# Shaping a minibinder for a DjlA-domain protein

Our target is a co-chaperone DjlA N-terminal domain-containing protein from a Marinimicrobia bacterium: MKSNNNSEIIAATKILLSISNVDGNIDKNERNIINVILHDFFEISIDNANKITTNALIEFNKYSDIYDDSKTLNKVFSYQDKIDFICCCFEVAISDKNLHYLENHFIKKIAYTLNIDSEDLINAKKEISSYLD

We start from this 71-residue minibinder: NEAQEESIAEAFSVLEEIEEIGEENQSDKLKRLARLLREYADKAKGASGPERVHDVIRIRLLLLAIARVRQ

Structure prediction before any mutation:
Amino acid sequence: MKSNNNSEIIAATKILLSISNVDGNIDKNERNIINVILHDFFEISIDNANKITTNALIEFNKYSDIYDDSKTLNKVFSYQDKIDFICCCFEVAISDKNLHYLENHFIKKIAYTLNIDSEDLINAKKEISSYLD
Amino acid sequence: NEAQEESIAEAFSVLEEIEEIGEENQSDKLKRLARLLREYADKAKGASGPERVHDVIRIRLLLLAIARVRQ
Repeated sequence: MKSNNNSEIIAATKILLSISNVDGNIDKNERNIINVILHDFFEISIDNANKITTNALIEFNKYSDIYDDSKTLNKVFSYQDKIDFICCCFEVAISDKNLHYLENHFIKKIAYTLNIDSEDLINAKKEISSYLD
Repeated sequence: NEAQEESIAEAFSVLEEIEEIGEENQSDKLKRLARLLREYADKAKGASGPERVHDVIRIRLLLLAIARVRQ
């Protein structure tokens, strides 16, 4: 039994929920996107992903310490895992809102705390944005 | 848009490469990723608007994961 996997998945979930909650509202579509991300990224069932997001939402507060959550991910993510995850953060940010300045600021703080190079962050944002047009 | 179409086209090209290997020569992880990639490629082909954008992002991340498994 690996308790470390739960800590990683919970930390990732809190970060994704924080991005979704930037405008004070987490709709069903954003929650479904987060569940799919957890399913694909961590290779867990959709049912398990939904339990984790539901539990995280129950304990969720507006002031989240993304530094602590990001340090948890730093321990176990490869650099490529960090880049893939930041792309997932952009995926959540673009779901049905055009809140580029608020979400972009939040994602830059996450990337900085994950020690992602500025050029790689810029490239990830450009790639995800290219699909919007 | 063109970036979406390029990602979708790449997904089908990679799926053809994996099919040429044969299932006996595919790891369980590669089989899982290919199944997901085909699912999202098919969805993206018929999707539009924001739904298509999410399908294409899923495709891109799966293509990167498949590349790592294949090396």

The site is mostly helical and rich in acid: the target presents Asp40, Glu43, Asp84, Glu91 and Glu127 among patches formed by Ile33, Cys87, Ile128 and Tyr131. The binder lays helix 3 across this surface, while helix 1 meets target Tyr131 and helix 2 reaches target His39 and Glu43.

All structures here are computed, so read every effect on binding as a prediction, not a measurement. Each round edits the parent, meaning the best binder so far, and is judged against it.

## 1. Glu6Ala/Gly46Lys

We begin with Glu6 in helix 1 and Gly46 in helix 2, neither in lasting contact with the target. The pair of edits is predicted to be neutral. The new side chains also stay clear of the target, which probably explains the result, and we keep the parent.

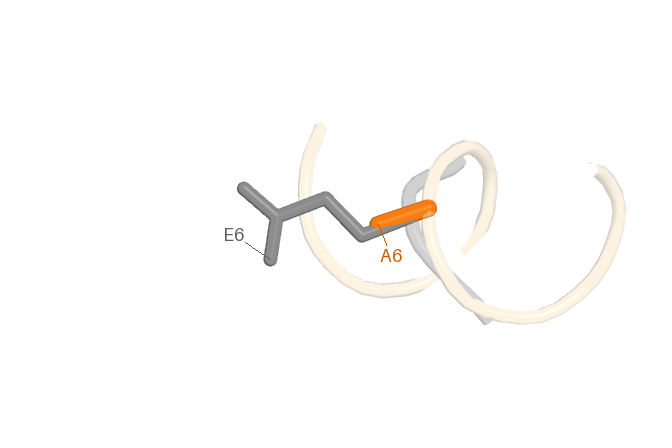
Glu6Ala, with the old side chain gray and the new one orange; target residues, blue in these close-ups, are here too distant to draw. Throughout, dashed lines are the polar contacts of just the one model drawn; the description keeps to bonds found in a majority of the models.

## 2. His54Tyr/Arg58Gly/Leu64Phe

Now to helix 3. His54 rests against target Ile33, Glu91 and Ser95, Arg58 forms salt bridges with target Asp40 and Glu91, and Leu64 grazes target Asp84. Predicted affinity falls sharply, and the variant has no reliable placement. Losing a positive charge between acids is a plausible cause, but we cannot separate the three edits.

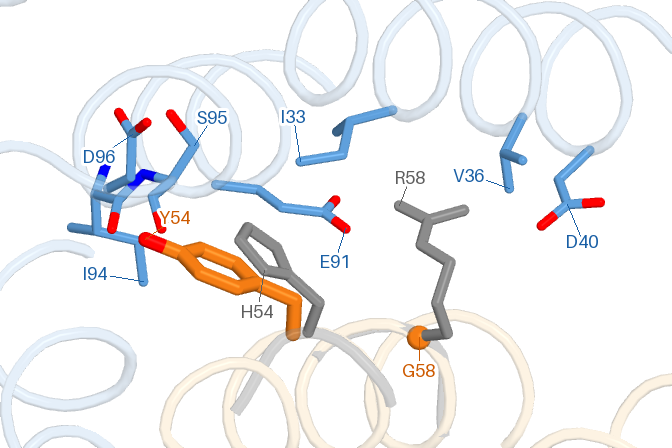
His54Tyr and Arg58Gly laid onto the parent's pose, near target Ile33, Asp40, Glu91 and Ser95.

## 3. Ile57Leu

Ile57, in helix 3, nestles against target Glu91, Ile128 and Tyr131. Swapping it for its isomer is predicted to be deleterious. The binder adopts a different pose, with Leu57 against target Asp84, Cys87 and Cys88. Hydrophobicity hardly changes, so the original fit seems to depend on where the side chain branches.

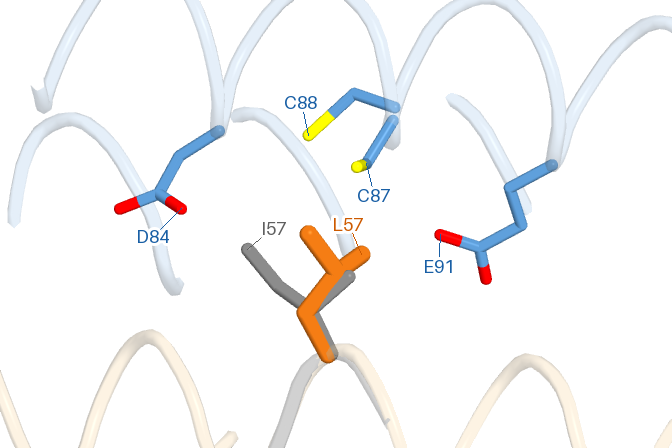
Ile57Leu, with the parent laid onto the new pose, beside target Asp84, Cys87, Cys88 and Glu91.

## 4. Glu51Asp/Val56Ile

In the same helix, Glu51 has no regular partner on the target, and Val56 leans on target Tyr131. Predicted affinity is essentially unchanged, so neither edit is kept. Asp51 just brushes target Asn29, while Ile56 meets the same tyrosine, apparently doing much the job that valine does.

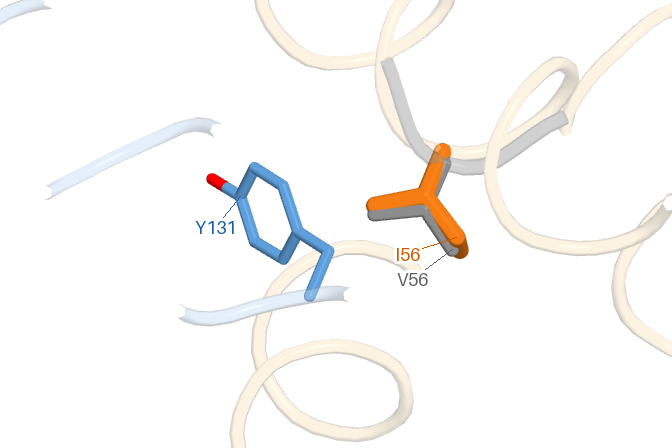
Val56Ile beside target Tyr131.

## 5. Arg58Ala

This time Arg58, the partner of target Asp40 and Glu91, changes alone. The edit is predicted to be strongly deleterious, and no trustworthy pose emerges. Alanine has neither the reach nor the charge to engage those acids, which suggests that arginine anchors the interface. Its loss could be enough to explain round 2.

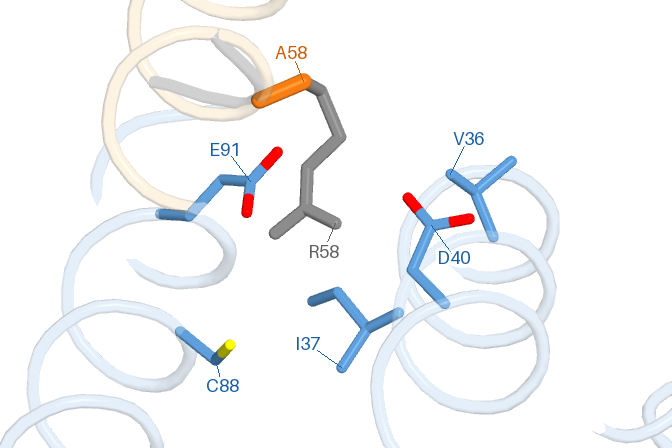
Arg58Ala laid onto the parent's pose, among target Val36, Ile37, Asp40, Cys88 and Glu91.

## 6. Ala3Glu

Near the start of helix 1, Ala3 sits against target Ser130 and Tyr131. Glutamate here is predicted to be neutral, and the parent stands. Glu3 keeps the tyrosine contact and gives up the serine, so this edge of the interface appears fairly tolerant.

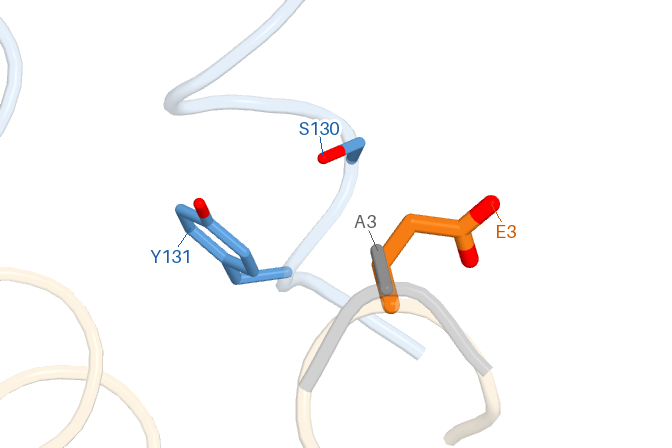
Ala3Glu beside target Ser130 and Tyr131.

## 7. Gln4Asn

Next door, Gln4 lies against target Tyr131 and hydrogen-bonds to its backbone. With asparagine, predicted affinity falls. Asn4 retains the hydrogen bond but loses the packing, and binder Asn1 loses its own bond to that backbone. Glutamine's extra methylene probably lets it bond and pack at once.

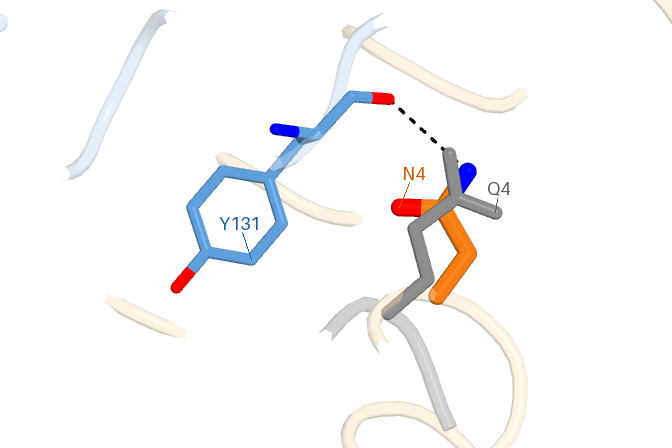
Gln4Asn beside target Tyr131.

## 8. Leu36Trp

Over in helix 2, Leu36 only skims target His39 and Asp40. Tryptophan leaves predicted affinity about level and is not adopted. Its ring covers target His39, Asp40 and Glu43, while binder Arg32 trades its former contacts for a salt bridge to that glutamate. Extra bulk on this polar patch seems to earn little.

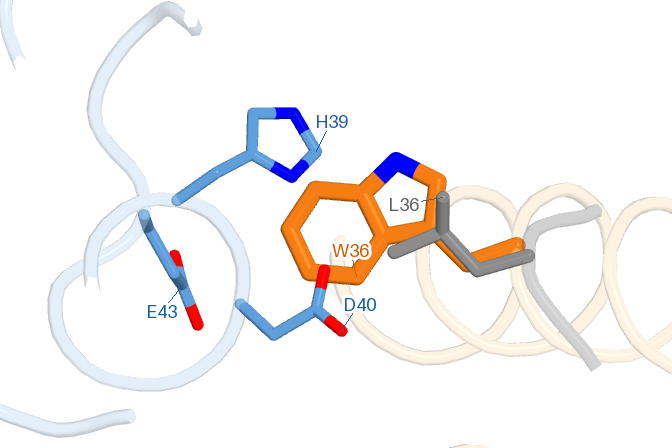
Leu36Trp with target His39, Asp40 and Glu43.

## 9. Arg32His/Tyr40Gln

Also in helix 2, Arg32 hydrogen-bonds to the backbone of target His39 and touches target Glu43, while binder Tyr40 lightly meets target Asp40. Together these edits are predicted to be deleterious. Neither replacement holds a contact with the target. The shorter side chains may simply fail to reach, though either could account for the loss.

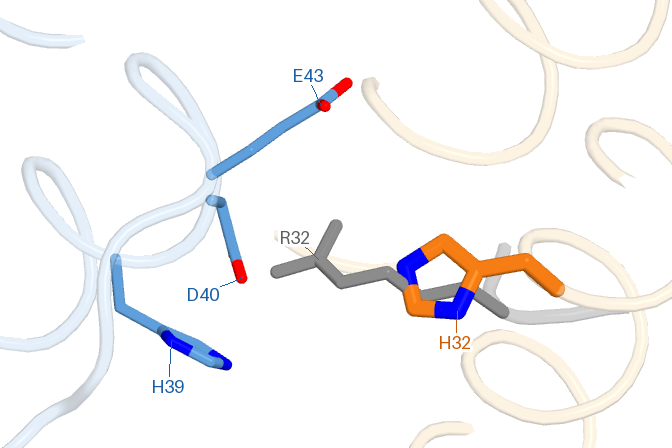
Arg32His with target His39, Asp40 and Glu43.

## 10. Glu2Lys/Leu36Lys

Glu2, in helix 1, makes no persistent contact, and Leu36 sits at the fringe of target His39 and Asp40. Predicted affinity rises, and this variant becomes the parent.

Lys36 hydrogen-bonds to target His39 and forms a salt bridge with target Asp40. Binder Tyr40 now hydrogen-bonds to that aspartate, and binder Arg32 exchanges its earlier contacts for a salt bridge with target Glu43. Complementary charge probably offers what tryptophan's bulk does not. Lys2 finds no partner, but its charge reversal may also help near an acidic target.

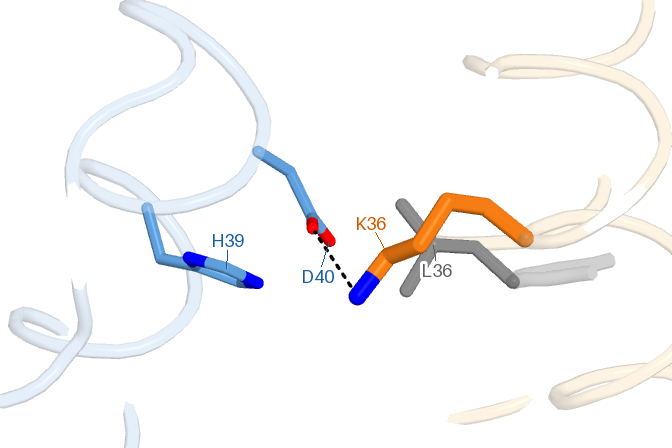
Leu36Lys with target His39 and Asp40.

## 11. Ala3Met/Ile57Leu/Arg58Glu

Recall that Ala3 touches target Ser130 and Tyr131, Ile57 fits against target Glu91, Ile128 and Tyr131, and Arg58 pairs with target Asp40 and Glu91. Predicted affinity falls steeply, leaving no dependable pose. Glu58 would put an acid among acids, so repulsion is a likely contributor, and Ile57Leu already carries a predicted cost alone.

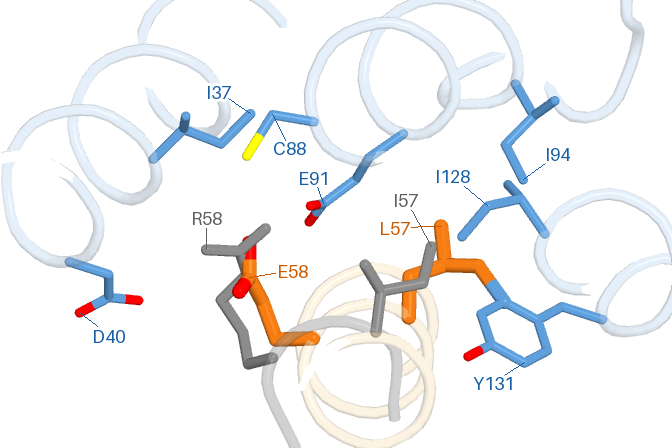
Ile57Leu and Arg58Glu near target Asp40, Glu91, Ile128 and Tyr131.

## 12. Arg58Lys

Here we exchange one positive residue for another, where Arg58 bridges target Asp40 and Glu91. The edit is predicted to be deleterious. Lys58 makes the same salt bridges, so its contacts do not explain the difference. Perhaps arginine's broad guanidinium group offers better hydrogen-bond geometry than lysine's amine.

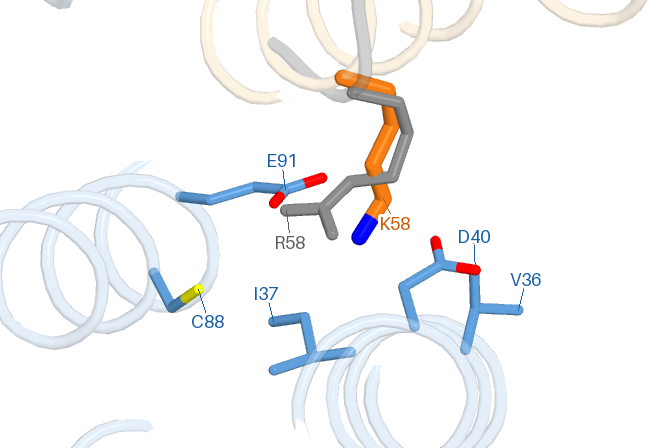
Arg58Lys among target Val36, Ile37, Asp40, Cys88 and Glu91.

## 13. Arg60Tyr

Arg60, in helix 3, lies along target Glu127 and forms a salt bridge with it. Tyrosine is predicted to be beneficial, and we carry it forward. Tyr60 still rests on the glutamate, but the salt bridge goes, as do binder Ser7's hydrogen bond and binder Asn1's packing with target Tyr131. The contacts offer no clear explanation; a rigid ring may cover this surface at less cost than a flexible, strongly hydrated arginine.

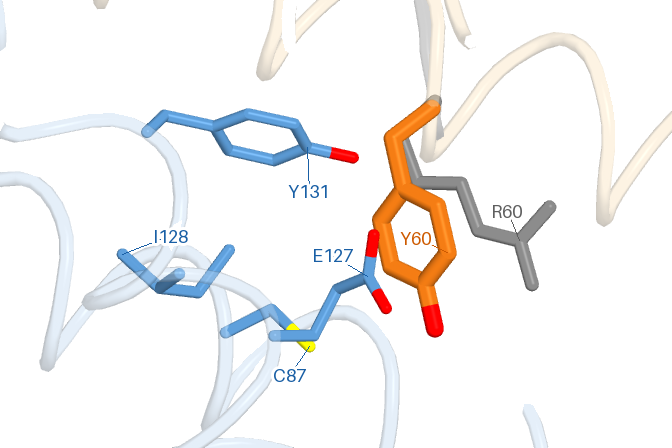
Arg60Tyr with target Cys87, Glu127, Ile128 and Tyr131.

## 14. His54Asn/Arg58Asn

In this parent, His54 contacts target Ile33, Glu91 and Ser95 and hydrogen-bonds to the glutamate, while Arg58 still pairs with target Asp40 and Glu91. We see a large fall in predicted affinity, and the binder cannot be placed with confidence. Short, neutral amides presumably cannot replace the ring and the long cation, although the share due to position 54 is unknown.

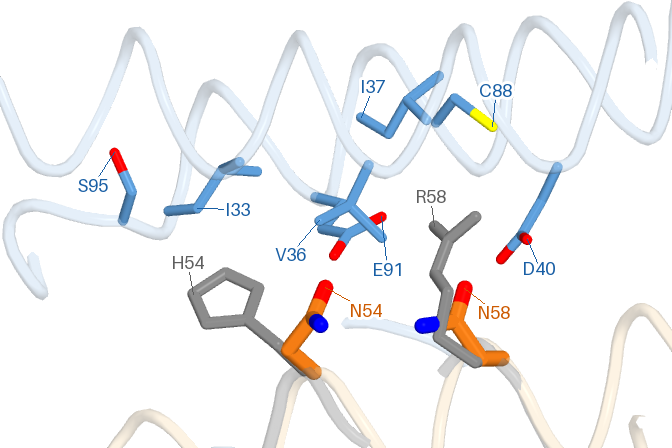
His54Asn and Arg58Asn laid onto the parent's pose, near target Ile33, Asp40, Glu91 and Ser95.

## 15. Gln4Arg/His54Lys/Tyr60Met

These edits span the site: Gln4 holds target Tyr131, His54 meets target Ile33, Glu91 and Ser95, and Tyr60 covers target Glu127. The combination is predicted to be severely deleterious. No convincing pose remains, even with binder Arg58 intact. We cannot single out an edit, but added positive charge appears to be no substitute for local fit.

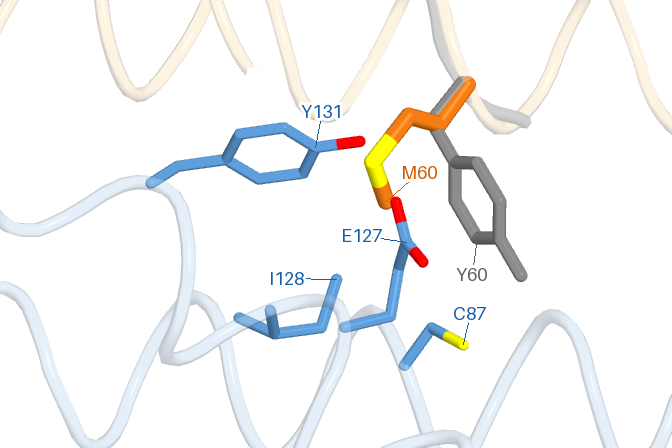
Tyr60Met laid onto the parent's pose, with target Cys87, Glu127, Ile128 and Tyr131.

## 16. Ala47Leu/Val56Ile/Leu64Arg

Ala47 sits in a loop without a stable target contact. In helix 3, Val56 leans on target Tyr131 and Leu64 scarcely reaches target Asp84. Predicted affinity rises, and all three edits pass into the parent.

Arg64 forms a salt bridge with target Asp84, lies against target Ile83, and hydrogen-bonds to the side chain and backbone of target Gln80. Elsewhere, binder Val53 gains contact with target Ile94, while binder Arg58 loses its bridge to target Asp40. Arg64 is the likeliest contributor, since Leu47 has no partner and Ile56 belongs to a neutral pair in round 4, but it is never tested alone.

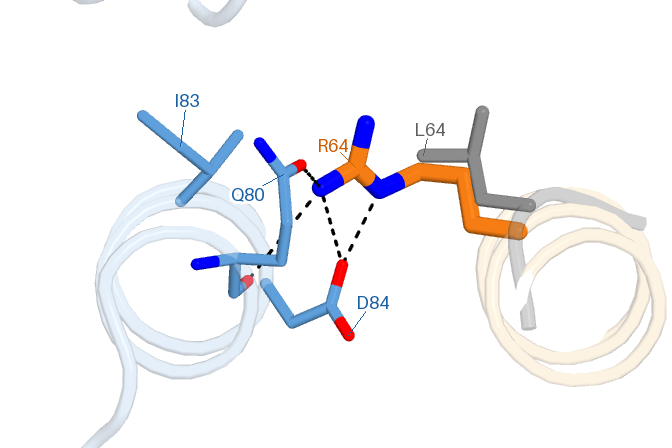
Leu64Arg with target Gln80, Ile83 and Asp84.

## 17. Ser7Ala/Arg68Pro

Ser7, in helix 1, now only grazes target Tyr131. Arg68, late in helix 3, rests on target Gln80 and forms a salt bridge with target Asp84. These edits are predicted to be deleterious. Ala7 has no lasting contact, Pro68 merely brushes target Gln80, and binder Lys36 loses its hydrogen bond to target His39. The missing salt bridge and proline's tendency to disrupt helices are plausible causes, though Ser7Ala may contribute.

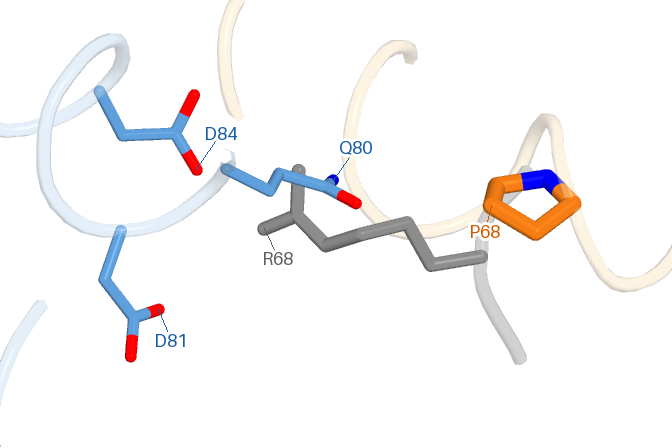
Arg68Pro with target Gln80, Asp81 and Asp84.

## What this target wants

The best design overall comes from round 16: NKAQEESIAEAFSVLEEIEEIGEENQSDKLKRLARKLREYADKAKGLSGPERVHDIIRIYLLLRAIARVRQ

It carries Glu2Lys/Leu36Lys/Ala47Leu/Val56Ile/Arg60Tyr/Leu64Arg. Its predicted binding is far better than that of the starting design, and its interface is modelled with confidence.

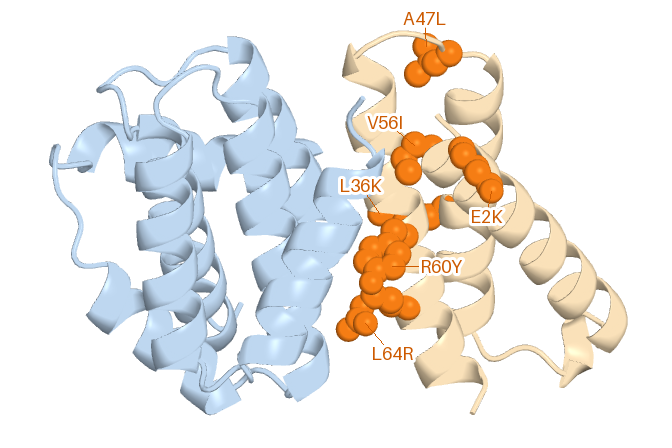
The whole final complex, with the target pale blue, the binder pale orange, and side chains that differ from the start as orange spheres.

The predictions favor long, positive side chains placed where they can reach particular acids. The clearest case is binder Arg58, facing target Glu91, where even lysine falls short. Binder Arg64 and Arg68 engage target Asp84 and Gln80. On helix 2, Lys36 and Tyr40 share target Asp40, and Arg32 pairs with target Glu43.

Between these charges, the predictions favor close fit: isoleucine at binder position 57, tyrosine at 60 against target Glu127 and Tyr131, and glutamine at 4 to both bond to and pack against that tyrosine. Binder Val53 and Ile56 add aliphatic contacts around it. Histidine looks worth keeping at 54, although it is only ever changed alongside other residues, while position 3 seems more forgiving.

The predictions argue against shortening, neutralizing or reversing the charge of binder Arg58, moving the branch at 57, and shortening Gln4. With less certainty, they also disfavor trimming the helix 2 contacts or putting proline at 68.